# Nanobody design review: a Synechococcus secreted protein

The target is a putative conserved secreted protein from unclassified Synechococcus, possibly a single domain of it.

Target sequence: MGSSPALARPWLYLSSFSHGGTGEACLRDARIALADFGFTRDVETSRFDSQEGGHVEALLSNAPVRAKIECDPKLGVTSLAVTGLNNDLTYDKYSDLFDAEW

Starting nanobody (numbered sequentially along the chain): DVQLVESGGGVVQPGGSLRLSCVASGYTDGLQYLGWYRQAPGKEREKVAHIMFVTLTKYADSAKGRFTISRDESKNTVYLQMNSLRPEDTAAYYCRAIYGINRARYWGQGTLVTVSS

None of these binders was made or assayed, and all structures and binding effects are predictions.

## 1. Y33R/N102H

The first candidate, Y33R/N102H, was inferior to the starting design by the score. The binder's Y33, in CDR1, had packed against target F98 and D99 and hydrogen-bonded to D99, while N102, in CDR3, had only grazed target S18. The mutant could not be placed reliably on the target, and neither mutation can be blamed individually.

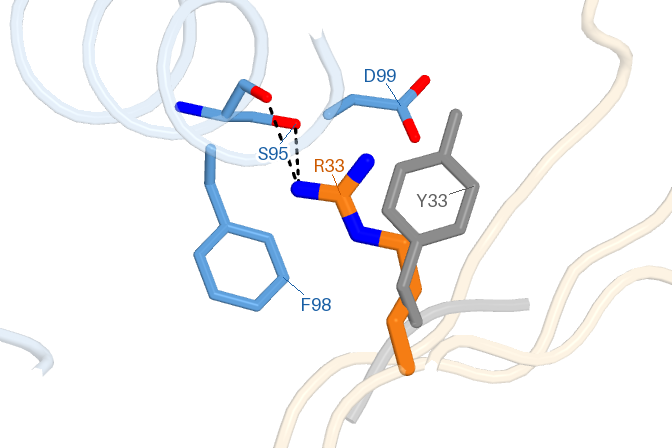
Y33R beside target S95, F98 and D99, with the old side chain gray, the new one orange and target residues blue. In every panel, a dashed line is a polar contact in that particular model; the text follows the consensus of the predictions, so the two can differ.

## 2. H50L

H50L, in CDR2, was predicted to be harmless. The histidine had hydrogen-bonded to Y91 and S95 on a target helix, whereas leucine only brushed them. The binder's K58 picked up a hydrogen bond to S95, which may have compensated. The starting design remained the current lead.

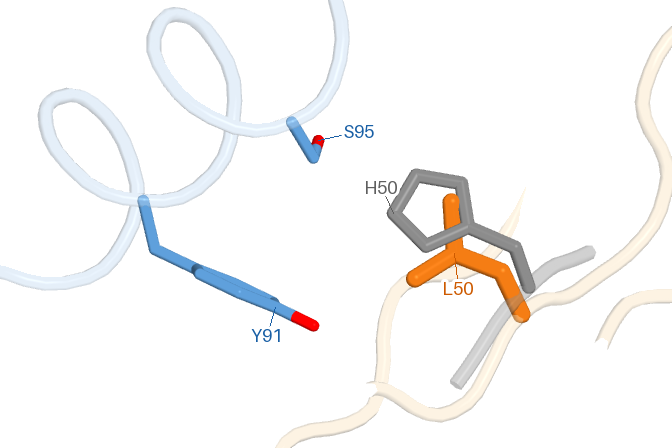
H50L with target Y91 and S95.

## 3. Y33G

Y33G was predicted to be harmful. Glycine removed the side chain that had lain against target F98 and D99, and no dependable binding pose emerged. Position 33 probably needs some bulk to fill the space against the helix.

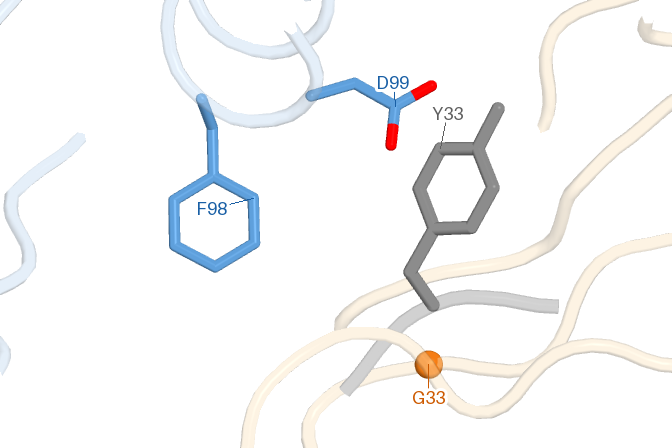
Y33G with target F98 and D99.

## 4. V54G/K58R

The CDR2 pair V54G/K58R was level with the current lead by the score and was not kept. Neither residue at position 54 made lasting contact with the target. K58 had formed a salt bridge with target D96 and a hydrogen bond to the D92 backbone. Arginine instead paired with the D92 side chain and packed on Y91, apparently trading one acidic partner for another.

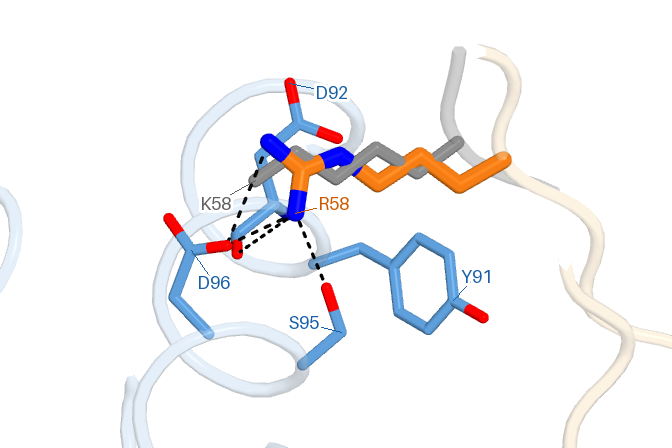
K58R with target Y91, D92, S95 and D96.

## 5. Y33M

Y33M was superior by the score and became the current lead. Methionine packed against target S95 and D99, giving up tyrosine's hydrogen bond to D99 and its contact with F98. Taken with the glycine result, this suggests that filling the space mattered more than the hydrogen bond, and that a flexible chain fitted better than a rigid ring.

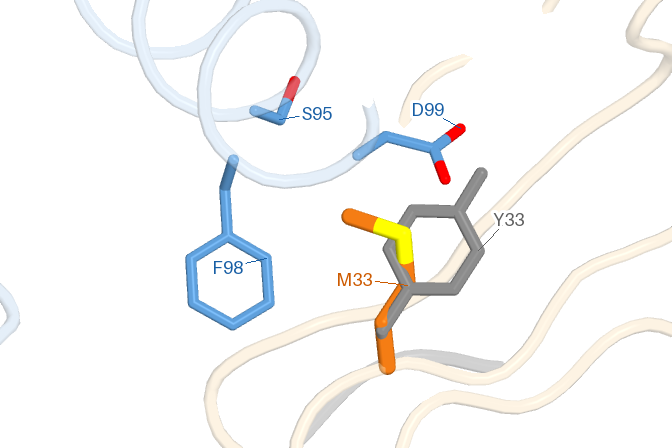
Y33M with target S95, F98 and D99.

## 6. T57D/R103Y

The prediction for T57D/R103Y was severely harmful. The binder's T57, in CDR2, had only skimmed target Y91, but R103, in CDR3, had packed on F17 and F98 and hydrogen-bonded to the backbone of F98 and A100. The candidate had no reliable pose. Losing those arginine contacts could explain this, as could adding negative charge near an acidic helix.

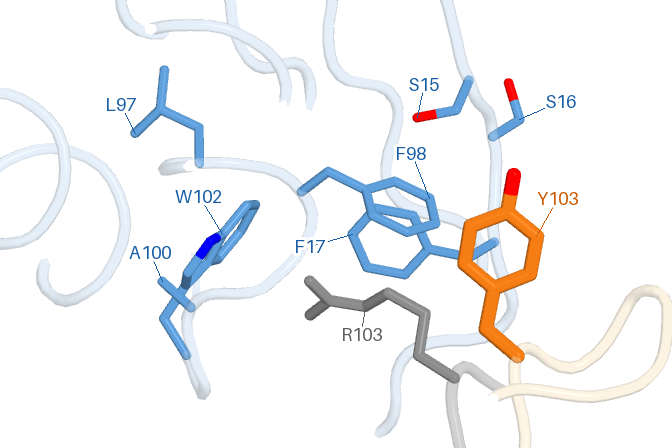
R103Y with target residues including F17, F98, A100 and W102.

## 7. I101V

Shortening a CDR3 side chain with I101V was predicted to be harmless, and the current lead stood. Valine lost isoleucine's packing on target F17 but kept the backbone-to-backbone hydrogen bond with S18. At this target strand, the main chain seemed to matter more than the side chain.

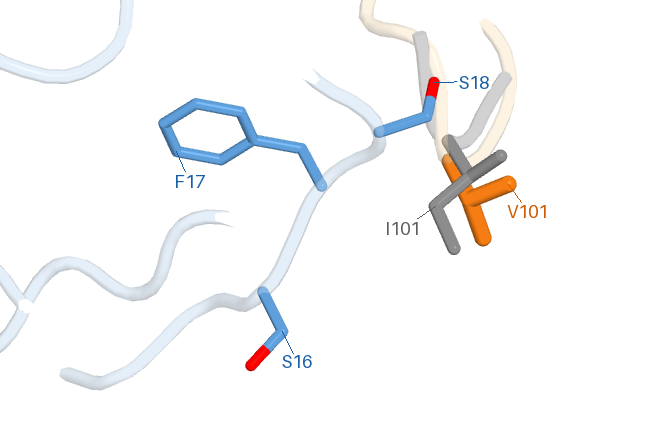
I101V with target S16, F17 and S18.

## 8. H50Y

By the score, H50Y was inferior to the current lead. Tyrosine packed on target Y91 and S95 and kept only the S95 hydrogen bond. The binder's K58 exchanged its salt bridge with D96 for one with D88 and packed on Y91, while the binder's R96 lost a hydrogen bond to the D99 backbone. Since leucine was tolerated, the larger ring may have crowded the site and displaced its neighbours.

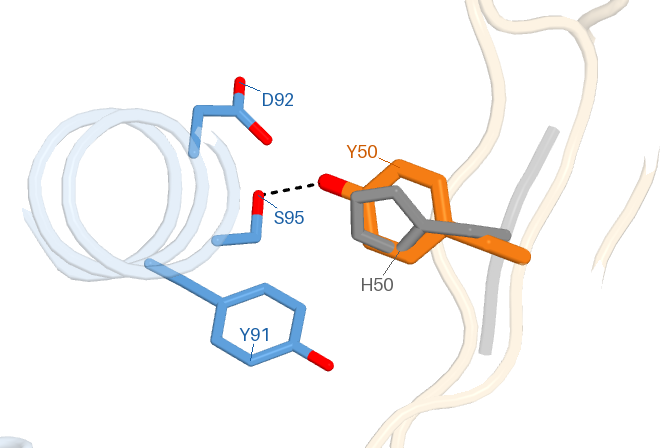
H50Y with target Y91, D92 and S95.

## 9. K58R/R105F

K58R/R105F was predicted to be helpful, and both mutations entered the current lead. R58 kept lysine's salt bridges with target D92 and D96 and added hydrogen bonds to S95 and the D92 backbone. In CDR3, F105 gave up arginine's hydrogen bonds to the backbone of target D99 and A100 and packed on A100 and E101.

The binder's R96 gained a salt bridge with E101, although its H50, I98 and I101 lost contacts with target S95, D99 and F17, respectively. K58R had appeared before only in a different pair, so the gain cannot be assigned to either mutation.

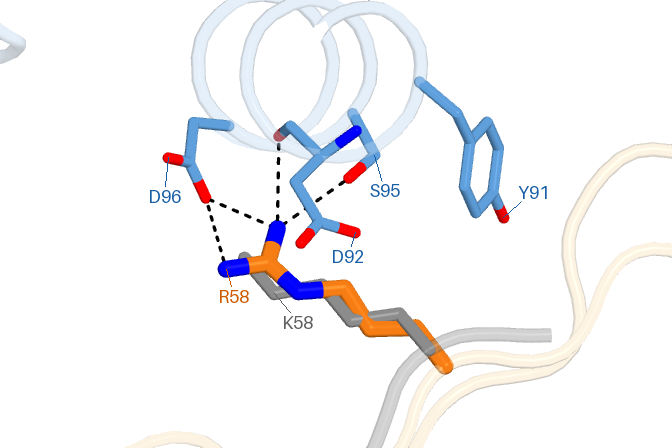
K58R with target Y91, D92, S95 and D96.

## 10. Q32T

Q32T, in CDR1, tied with the current lead by the score and was dropped. Threonine packed on target F98 as glutamine had. The binder's M33 and I98 gained packing on the helix while its M52 and R103 each lost a contact, with no evident net effect.

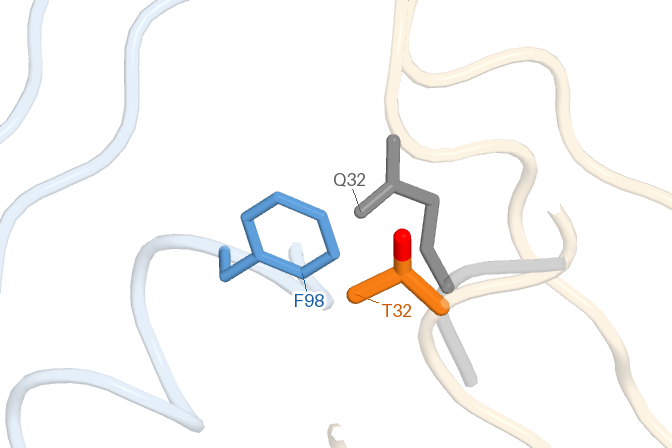
Q32T with target F98.

## 11. R103F

R103F alone was far inferior by the score. The arginine had lain against target F17 and F98 while hydrogen-bonding to the backbone of F98, A100 and W102. With phenylalanine, no trustworthy pose was found. An aromatic ring can pack but cannot reproduce arginine's fan of hydrogen-bond donors, which probably also contributed to the T57D/R103Y result.

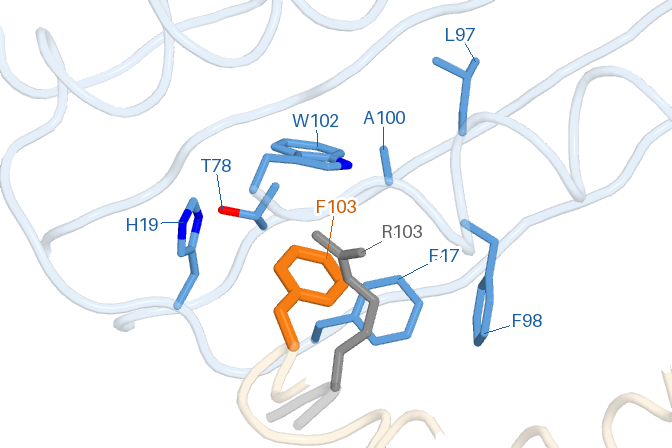
R103F with target residues including F17, F98, A100 and W102.

## 12. Q32M

The mutation Q32M was predicted to be harmless and was not adopted. Methionine rested on target F98, as glutamine and threonine had, suggesting that this contact depended little on length or polarity.

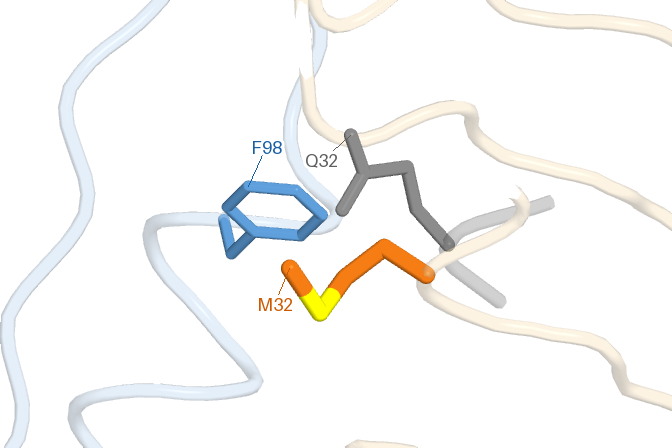
Q32M with target F98.

## 13. F53L/F105W

The score did not separate F53L/F105W from the current lead, which was retained. In CDR2, leucine lost F53's packing on target Y94 and F98. W105 kept the packing on target E101 and added a hydrogen bond to it, but no longer packed on A100. The two mutations may have offset each other, or both may have been minor.

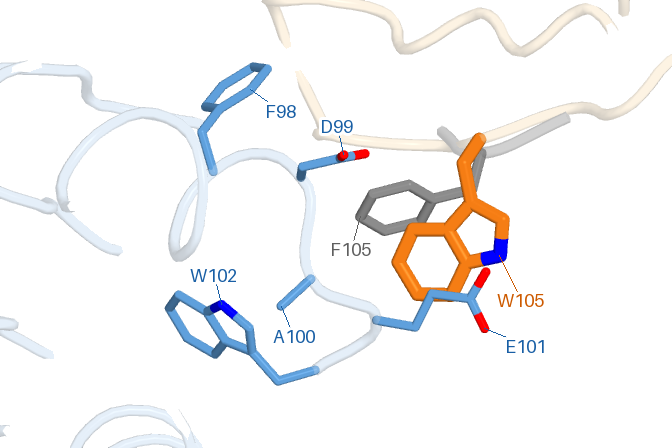
F105W with target F98, D99, A100, E101 and W102.

## 14. F53W

A larger ring, F53W, was also predicted to be harmless and left the current lead unchanged. Tryptophan packed on target Y94 but not F98. The binder's I98 gained contact with D99, and its M52 lost contact with S95. The extra aromatic surface brought no apparent benefit.

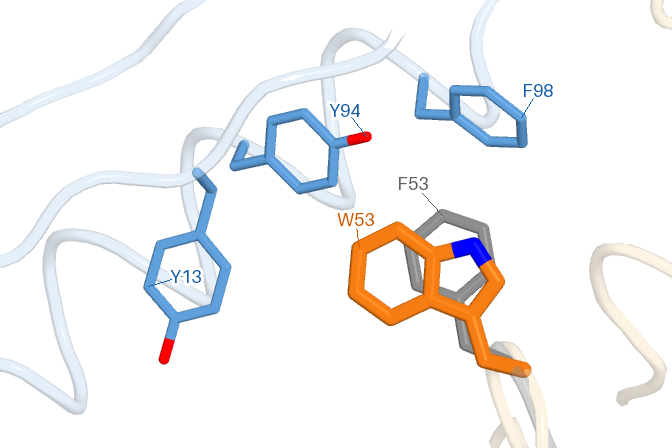
F53W with target Y13, Y94 and F98.

## 15. Y99N

Y99N, in CDR3, was superior by the score and joined the current lead. Neither side chain touched the target consistently. Elsewhere, the binder's M33 gained packing on target S95 and F98, and its I98 on D99, while M52 lost packing on S95 and R103 on F98. Similar shifts had accompanied neutral candidates, so the contacts do not explain the gain. An effect on loop shape is possible.

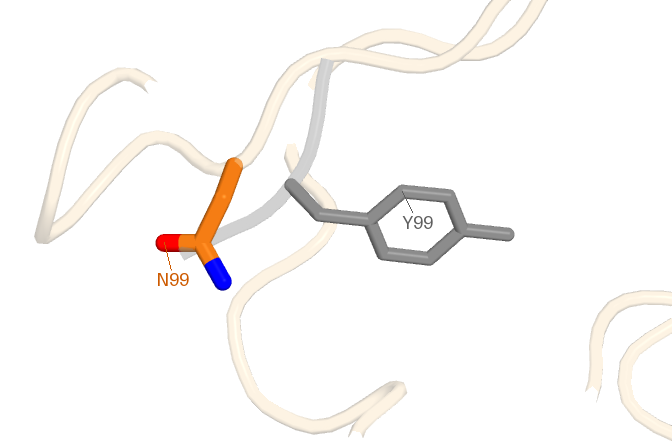
Y99N, with no target residue near enough to be drawn.

## 16. G100P

The CDR3 mutation G100P was predicted to be very harmful. Glycine and proline both made only glancing contact with target S16, F17 and F98, but the binder's Q32 lost its packing on F98 and its F105 on A100. Proline restricts the backbone and lacks an amide hydrogen, so it may have blocked a loop conformation that glycine allowed.

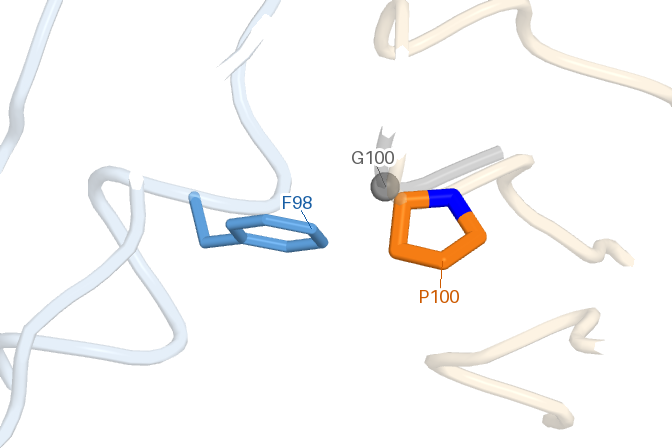
G100P with target F98.

## 17. F53Y

F53Y matched the current lead by the score and was not carried forward. Phenylalanine by now only grazed target Y94, and tyrosine brushed Y94 and L14. Its hydroxyl formed no hydrogen bond with the target, consistent with a peripheral position.

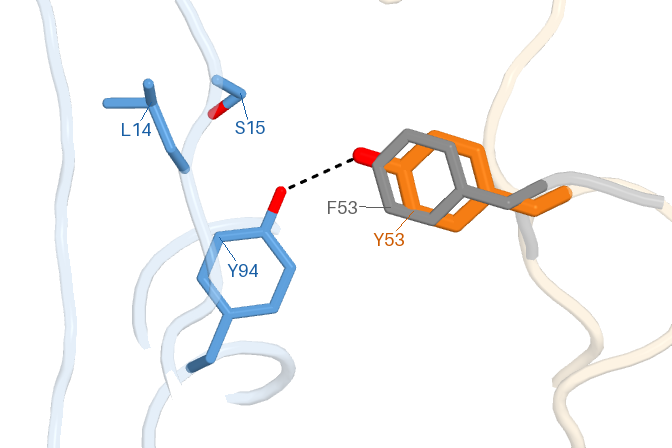
F53Y with target L14, S15 and Y94.

## The final design

The best design overall was Y33M/K58R/Y99N/R105F. It was far superior to the starting design by the score, and its interface was modelled with confidence.

Final sequence: DVQLVESGGGVVQPGGSLRLSCVASGYTDGLQMLGWYRQAPGKEREKVAHIMFVTLTRYADSAKGRFTISRDESKNTVYLQMNSLRPEDTAAYYCRAINGINRAFYWGQGTLVTVSS

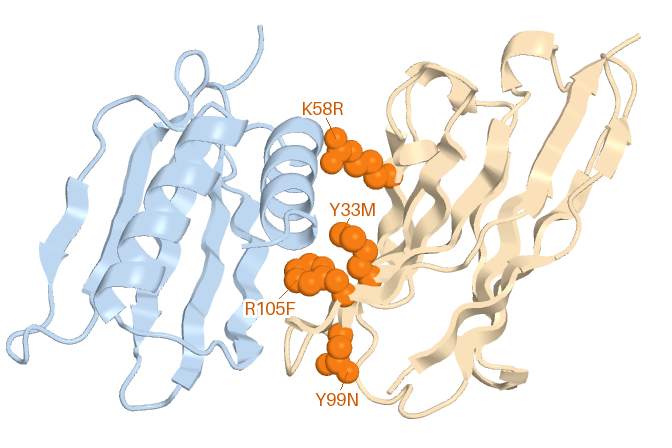
The final complex, with the target pale blue, the binder pale orange and side chains that differ from the start as orange spheres.

## What the predictions favor

The modelled interface rested on the target's Y91–D99 helix, the loop after it and the strand around F17. Against the helix, the predictions favor methionine at binder position 33 and a residue no larger than histidine or leucine at 50. The binder's M52, L56 and I98 supplied further packing but were never varied.

The target's acids were met by basic side chains. The binder's R58 paired with D92 and D96, its framework K47 with D99, and its R96 with D99 and E101. Framework Y37 also hydrogen-bonded to D99. Arginine at 58 was favored together with phenylalanine at 105, which lay on target A100 and E101.

In CDR3, the predictions favor keeping R103 for its hydrogen bonds to the target backbone, glycine at 100, asparagine over tyrosine at 99, and the main-chain bond from 101 to target S18. Binder positions 32 and 53 tolerated several side chains without gain. The predictions argue against glycine at 33, tyrosine at 50 and, most strongly, proline at 100 or an aromatic replacement for R103.